# Minibinder design against Burkholderia cenocepacia BceJ2315_27070

The starting design is a helical minibinder of 63 residues that lays its second and third helices against the nucleotide-binding protein BceJ2315_27070. All structures and binding outcomes here are computer predictions, not measurements.

Target sequence: MPSFDVVSEANMIEVKNAIEQSNKEISTRFDFKGSDARVEQKERELTLFADDDFKLGQVKDVLIGKLAKRNVDVRFLDYGKVEKIGGDKVKQIVTVKKGVTGDLAKKIVRLVKDSKIKVQASIQGDAVRISGTKRDDLQSTIAMLRKDVTDTPLDFNNFRD

Starting binder: QSAFEELLEWLAKALPDMNEEEAEALIRALIRAVYEEAPGEEGDRRVKRLLEVMEEYRRRKAQ

Predicted structure:
């Protein structure tokens, strides 16, 4: 039975590269000279540091620019609250979202059901599998999901007969 | 007169009408644009001018 998986996964190699490029630029720019501005990464958790809120905005702008150049969709970013850490310095934790999670998975299943397209949706770990007998119905489902799910990037892979 | 000096003149007229959040967002966007166009020493000179404008804006708003 024809099928494919709906997935949502940022390229973490490109994320790492974007962070390295961000820190390289920050280390050389005049407006960051003498500051603690930087981006630290622990797996999917990015911590942005700056000497004040204005510079934090600049760090964020640099990071977003490098991610965009590497085709990492910034909708993967989940911004935490800005925290003060002493001496006017601030930090912000930014998490790179992973997978088709519980609420997103339920939303996709409901959208498929409401569409009346002759396909079935099932939750498979961090993905949703779409299966049906007609390839045109699979294509219609992809088009509907791209249109109706706008808050999180979706990709479609693992196509099977 | 350079395009950058024209920008600075425009900022002097536009910034007083903006709140701090608007002014900061504009200055950050201009800093980003300067470094995209002219990285290195020329960019640093222009960014220094932009930061001075923002500092003067803050001094005036604090009065």
């Amino acid at each position: 039975m024809p099928s494919f998986d709906v997935v949502s996964e940022a390229n973490m190699i490109e994320v790492k590269n974007a962070i390295e490029q961000s820190n390289k630029e920050i280390s050389t720019r005049f407006d960051f000279k003498g500051s603690d501005a930087r981006v630290e990464q622990k797996e999917r958790e990015l911590t942005l540091f700056a000497d004040d809120d204005f510079k934090l905005g600049q760090v964020k702008d640099v990071l977003i620019g490098k991610l965009a150049k590497r085709n990492v969709d910034v909708r993967f970013l989940d911004y935490g609250k800005v925290e003060k850490i002493g001496g006017d310095k601030v930090k912000q934790i930014v998490t790179v979202k992973k997978g088709v999670t519980g609420d997103l998975a339920k939303k996709i299943v409901r959208l498929v059901k409401d569409s009346k397209i002759k396909v079935q949706a099932s939750i498979q770990g961090d993905a949703v599998r779409i299966s049906g007998t007609k390839r045109d119905d699979l294509q219609s489902t992809i088009a509907m999901l791209r249109k109706d799910v706008t808050d999180t990037p979706l990709d479609f892979n693992n196509f099977r007969d | 007169q350079s395009a950058f000096e024209e920008l600075l003149e425009w900022l002097a007229k536009a910034l007083p009408d903006m709140n701090e959040e608007e002014a900061e967002a504009l200055i950050r966007a201009l800093i980003r644009a300067v470094y995209e166009e002219a990285p290195g020493e020329e960019g640093d000179r222009r960014v220094k001018r932009l930061l001075e404008v923002m500092e003067e804006y803050r001094r005036r708003k604090a009065q």

The binder's Glu24, Ile27, Arg28, Ile31 and Leu51 gather around target Phe54. Arg28 also touches target Gly57 and Gln58, and both it and Arg32 form salt bridges to target Asp61. Binder Tyr35 rests on the target's Arg29, Asp44 and Lys48 on its Phe30, and Val47 on its Asp31.

Every mutation is in the binder. Each candidate is built from and compared with the reference, the best design so far.

## Candidate 1

Mutating glutamate 24 to valine, tyrosine 35 to aspartate and aspartate 44 to phenylalanine is computed to be highly unfavorable. The original residues touch target Phe54, Arg29 and Phe30, respectively. The candidate has no reliable pose, and no single mutation can be blamed.

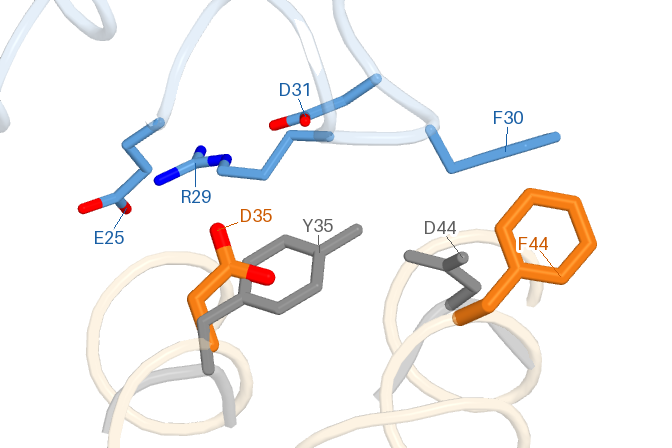
Aspartate 44 to phenylalanine and tyrosine 35 to aspartate, overlaid on the reference pose near target Arg29 and Phe30, with old side chains gray, new ones orange and target residues blue. The close-ups each come from a single predicted structure, whose polar contacts are dashed; the text follows the consensus of the predictions, so the two can differ.

## Candidate 2

Glutamate 24 to arginine, tyrosine 35 to arginine and glutamate 36 to methionine are predicted to diminish binding sharply. No dependable pose emerges. Glu36 has no stable contact to lose, but replacing Tyr35 puts a positive charge beside target Arg29, which may repel it.

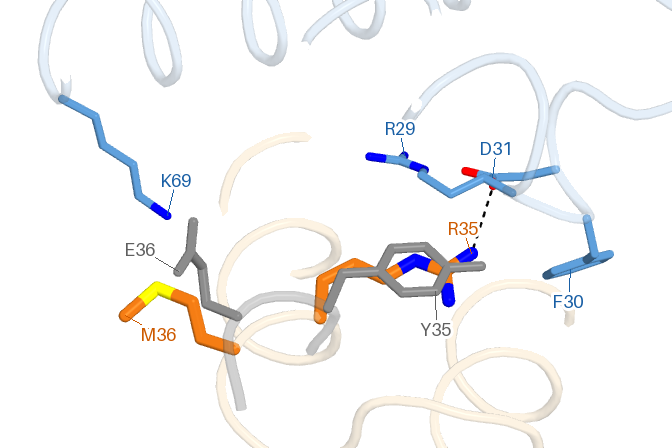
Tyrosine 35 to arginine and glutamate 36 to methionine, with target Arg29, Phe30, Asp31 and Lys69.

## Candidate 3

Tyrosine 35 to phenylalanine alone is far inferior by the score. The ring that lies against target Arg29 is retained, yet the pose becomes uncertain. This suggests the hydroxyl matters, although the reference shows no hydrogen bond to explain why.

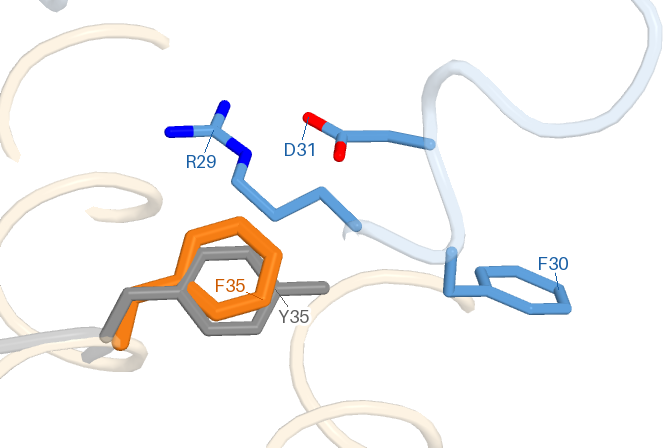
Tyrosine 35 to phenylalanine beside target Arg29, Phe30 and Asp31.

## Candidate 4

With glutamate 36 to isoleucine, aspartate 44 to glutamate and arginine 58 to glutamine, predicted binding is greatly reduced. In the reference, Asp44 meets target Phe30 and Arg58 grazes target Phe54. The longer glutamate may fit poorly, but without a credible pose the cause stays open.

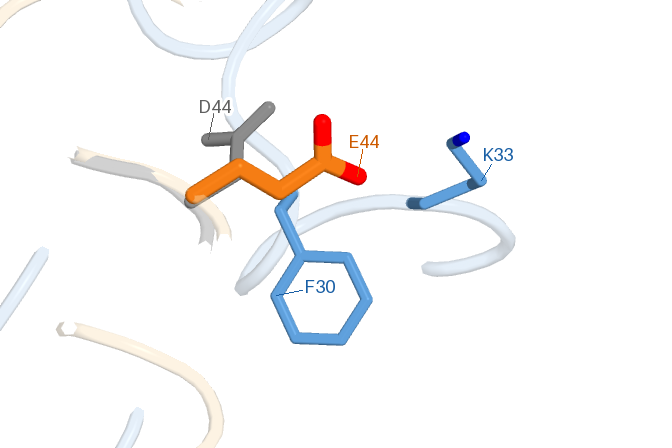
Aspartate 44 to glutamate, overlaid on the reference pose near target Phe30 and Lys33.

## Candidate 5

Alanine 25 to tyrosine, methionine 54 to leucine and arginine 60 to alanine are predicted to boost binding. Binder Leu54 settles against target Phe54, where methionine makes no lasting contact, while positions 25 and 60 stay clear. A branched hydrocarbon against an aromatic ring plausibly helps, though its contribution is not isolated. All three mutations enter the reference.

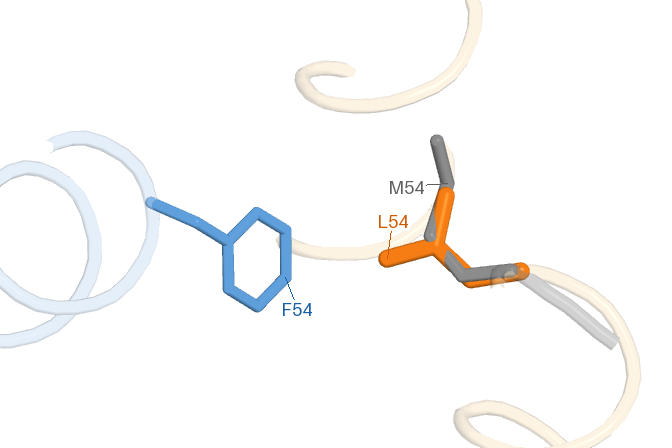
Methionine 54 to leucine beside target Phe54.

## Candidate 6

Glutamate 6 to arginine, alanine 38 to asparagine and arginine 49 to glutamine give what is expected to be a much weaker binder. None of these positions holds the target before or after, so contacts do not explain the loss.

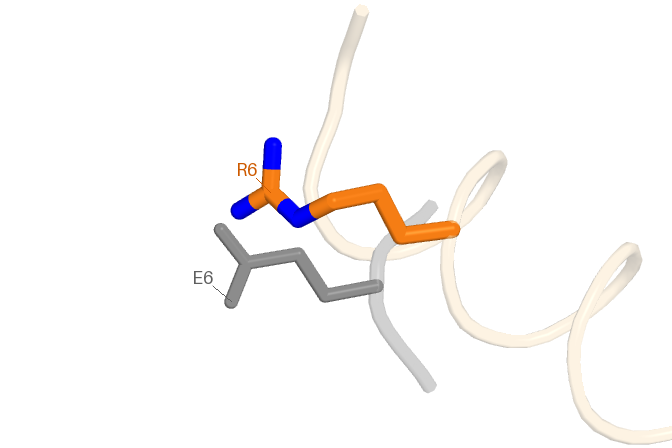
Glutamate 6 to arginine, with no target residue nearby.

## Candidate 7

Leucine 7 to valine, glutamate 20 to glutamine and glutamate 21 to lysine are superior by the score, and all are carried forward. Neither old nor new residues steadily touch the target. The binder's charge becomes more positive, but the source of the gain is unclear.

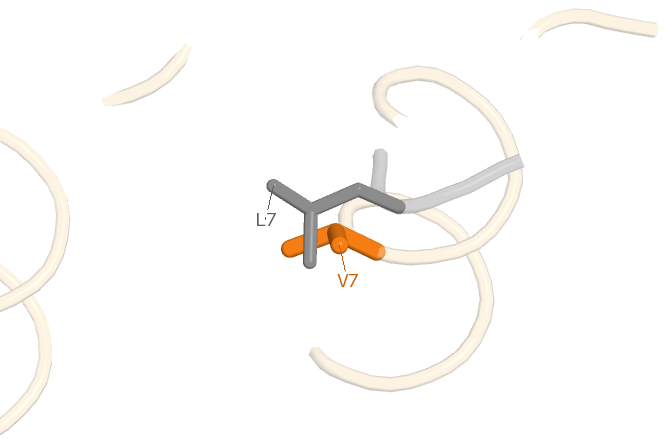
Leucine 7 to valine, out of reach of the target.

## Candidate 8

After lysine 21 to glutamate, glutamate 24 to glutamine and arginine 46 to glutamine, predicted binding is essentially unchanged, and the reference stands. Gln24 leans on target Phe54 as glutamate does, suggesting this contact needs no negative charge. The other two positions remain off the interface.

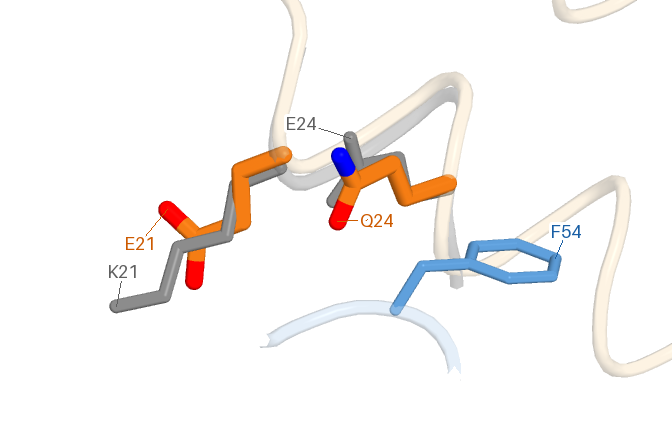
Glutamate 24 to glutamine and lysine 21 to glutamate, with target Phe54.

## Candidate 9

Leucine 54 to asparagine is computed to be strongly unfavorable. This position loses its contact with target Phe54. Asparagine is similar in size to leucine but polar, and probably offers the ring too little hydrocarbon surface.

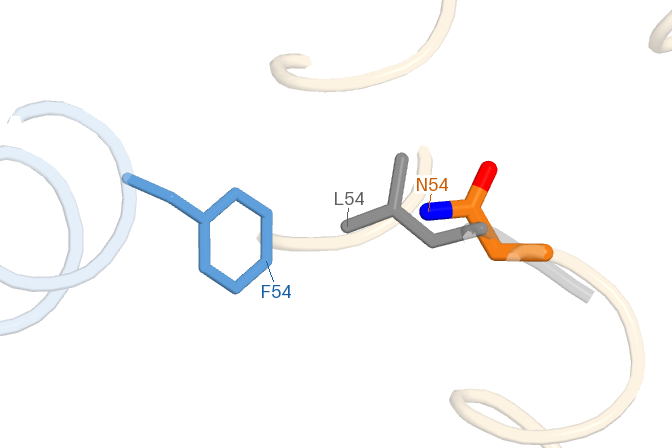
Leucine 54 to asparagine near target Phe54.

## Candidate 10

Combining glutamate 24 to aspartate, leucine 54 to asparagine and arginine 58 to tyrosine leaves predicted binding much reduced. Asp24 still reaches target Phe54, but binder positions 31, 54 and 58 no longer do. Asn54 is damaging by itself and could account for the result.

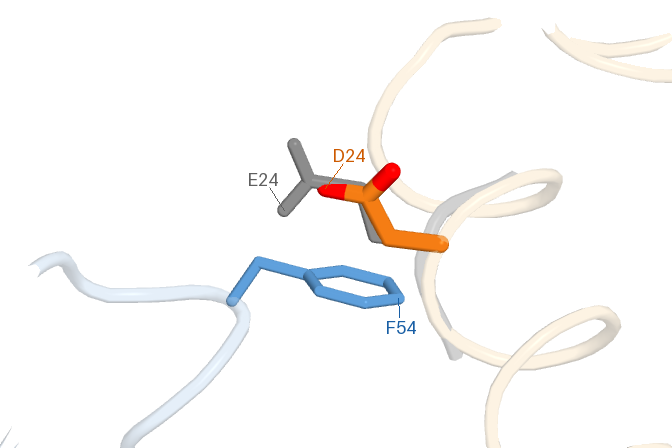
Glutamate 24 to aspartate beside target Phe54.

## Candidate 11

Arginine 28 to tyrosine, isoleucine 31 to phenylalanine and lysine 48 to glutamate are inferior by the score. The binder adopts a different pose, without Arg28's salt bridge to target Asp61. Tyr28 meets the target's Ala68, Val72, Asp73 and Val74, and Phe31 its Ile64, Gly65 and Ala68, while position 48 leaves target Phe30. The new, largely nonpolar patch apparently does not compensate.

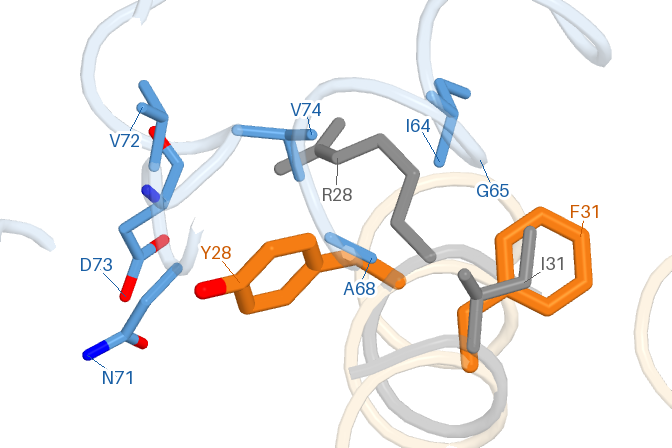
Arginine 28 to tyrosine and isoleucine 31 to phenylalanine, with the old binder overlaid on the new pose near target Ile64, Ala68 and Val72.

## Candidate 12

Glutamate 24 to arginine, arginine 28 to leucine and leucine 51 to alanine are predicted to diminish binding severely, leaving no trustworthy pose. All three original residues flank target Phe54. Leucine cannot pair with target Asp61 and alanine offers less packing surface, so several losses may combine.

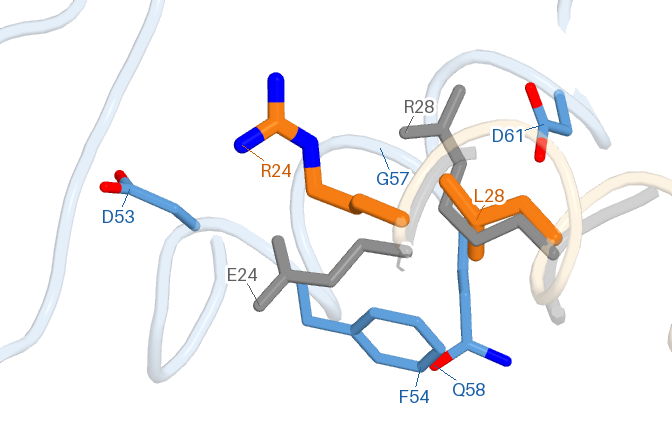
Arginine 28 to leucine and glutamate 24 to arginine, overlaid on the reference pose near target Phe54 and Asp61.

## Candidate 13

The candidate with tyrosine 35 to proline, aspartate 44 to histidine and lysine 48 to glycine is expected to be a far weaker binder. Side chains touching target Arg29 and Phe30 are replaced, and the placement becomes unreliable. Proline and glycine may also destabilize the binder's helices.

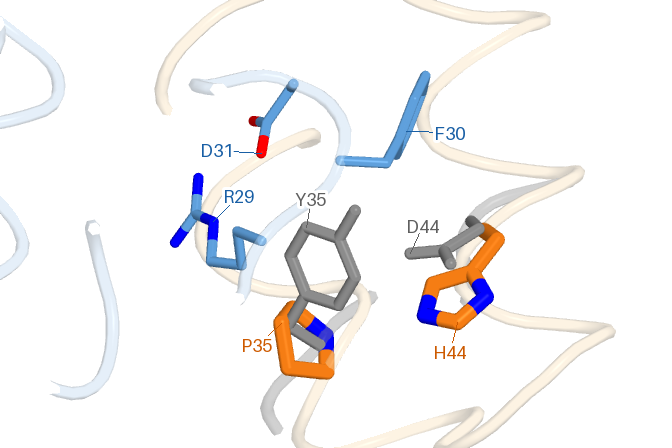
Aspartate 44 to histidine and tyrosine 35 to proline, overlaid on the reference pose near target Arg29, Phe30 and Asp31.

## Candidate 14

Glutamate 24 to asparagine, lysine 48 to tyrosine and leucine 54 to arginine are computed to be about neutral and are not kept. Asn24 and Arg54 preserve contact with target Phe54, and Tyr48 with target Phe30, while binder Arg32 comes to rest on target Asp61. Arginine's long hydrocarbon stem may substitute for leucine in a way asparagine cannot.

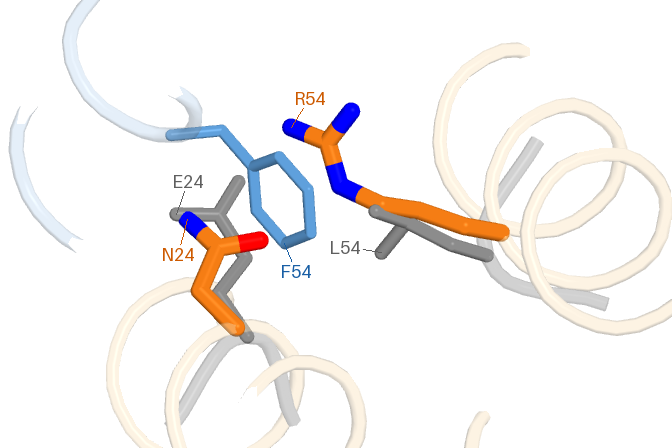
Glutamate 24 to asparagine and leucine 54 to arginine, with target Phe54.

## Candidate 15

With arginine 32 to valine, predicted binding is improved, and this becomes the reference. Despite its salt bridge in the starting design, Arg32 by now only brushes target Asp61, whereas valine sits against it. Binder Arg28 gains a hydrogen bond to the backbone of target Gly57, and Leu51 reaches target Phe30. Arg28, Ile31 and Val47 lose contact with the target's Gln58, Phe54 and Asp31, respectively. The smaller side chain seems to let the binder seat better.

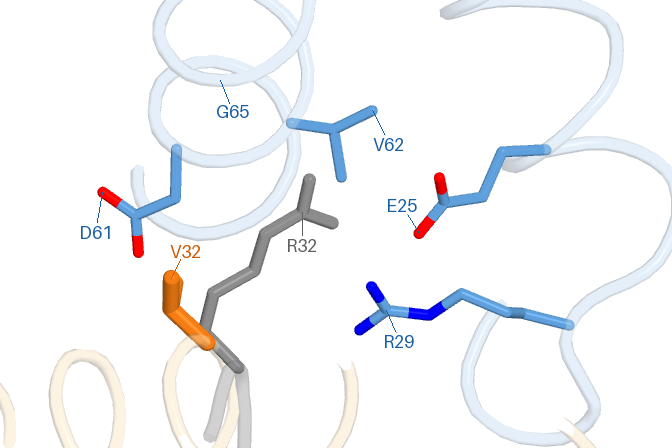
Arginine 32 to valine among target Glu25, Arg29, Asp61, Val62 and Gly65.

## Candidate 16

Isoleucine 27 to valine, valine 34 to alanine and arginine 46 to glutamine are level with the reference by the score and are not adopted. The shorter Val27 only skims target Phe54, suggesting that full contact here is dispensable. Positions 34 and 46 stay off the interface.

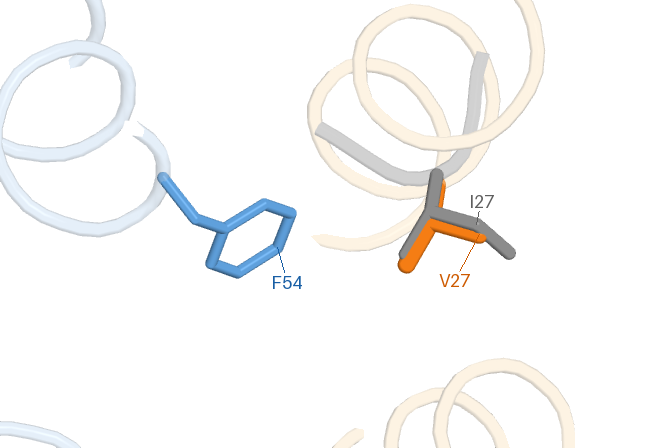
Isoleucine 27 to valine beside target Phe54.

## Candidate 17

Glutamate 5 to aspartate, aspartate 17 to glycine and arginine 46 to glutamine leave predicted binding about the same, so the reference holds. Consistent with this, none of the old or new residues engages the target steadily.

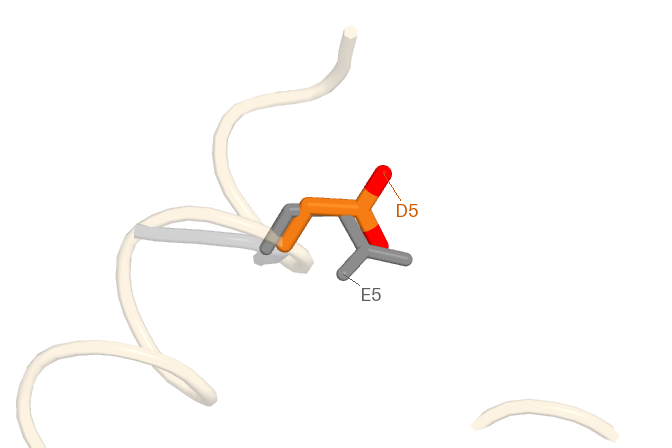
Glutamate 5 to aspartate, with no target residue in range.

## Candidate 18

Arginine 28 to leucine alone is predicted to diminish binding drastically, and no convincing pose remains. Arginine lies along target Phe54 and Gly57, hydrogen bonds to the Gly57 backbone and pairs with target Asp61. Leucine can make neither polar interaction, which likely explains the loss.

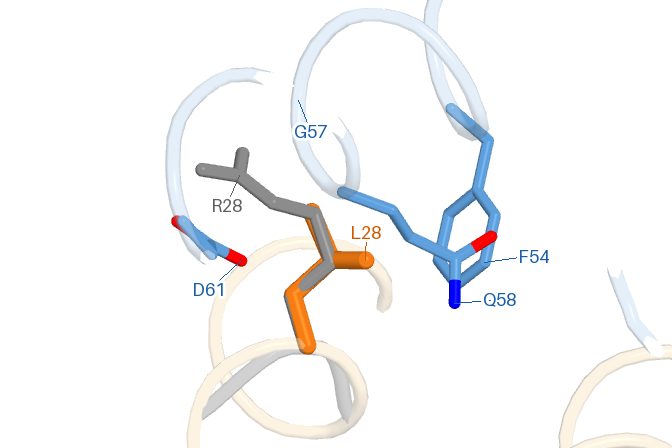
Arginine 28 to leucine, overlaid on the reference pose near target Phe54, Gly57, Gln58 and Asp61.

## Candidate 19

For serine 2 to proline, arginine 49 to glutamine and glutamate 56 to arginine, predicted binding is practically unchanged, and the reference is retained. These positions make no stable target contact before or after. Binder Arg28 loses its hydrogen bond to target Gly57, suggesting that this bond alone is not decisive.

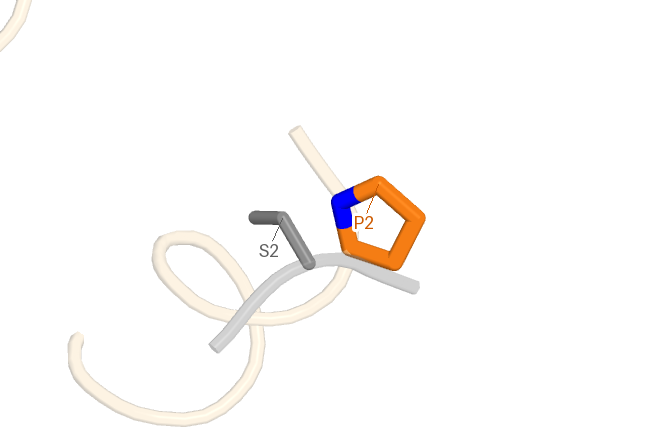
Serine 2 to proline, distant from the target.

## The final design and what the target favors

Candidate 15 is the best overall, with a confidently modelled interface and far stronger predicted binding than the start. It carries Val7, Gln20, Lys21, Tyr25, Val32, Leu54 and Ala60.

Final binder: QSAFEEVLEWLAKALPDMNQKEAEYLIRALIVAVYEEAPGEEGDRRVKRLLEVLEEYRRAKAQ

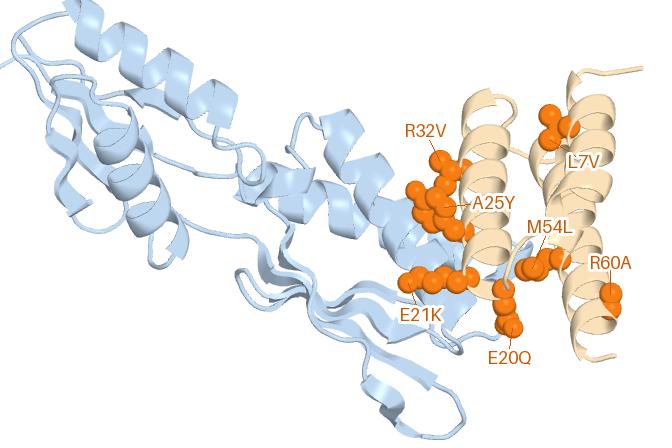
The final complex, with the target pale blue, the binder pale orange and side chains that differ from the start as orange spheres.

The predictions favor a binder that covers target Phe54 and Phe30 while pairing a positive charge with target Asp61. Arginine at binder position 28 supplies that charge, and compact valine is preferred to arginine at 32. Around target Phe54, the favored arrangement has leucine at 51 and hydrocarbon surface at 54, from leucine or possibly arginine. Position 24 appears to accept glutamate, glutamine or asparagine, and position 27 isoleucine or valine.

Binder Tyr35 is best kept against target Arg29, hydroxyl included. Asp44, Val47, Lys48 and Leu51 line target Phe30. Tyrosine seems tolerated at 48, while every candidate replacing Asp44 fares poorly, though always alongside other mutations. The clearest substitutions to avoid, each predicted to be very costly alone, are leucine at 28, phenylalanine at 35 and asparagine at 54.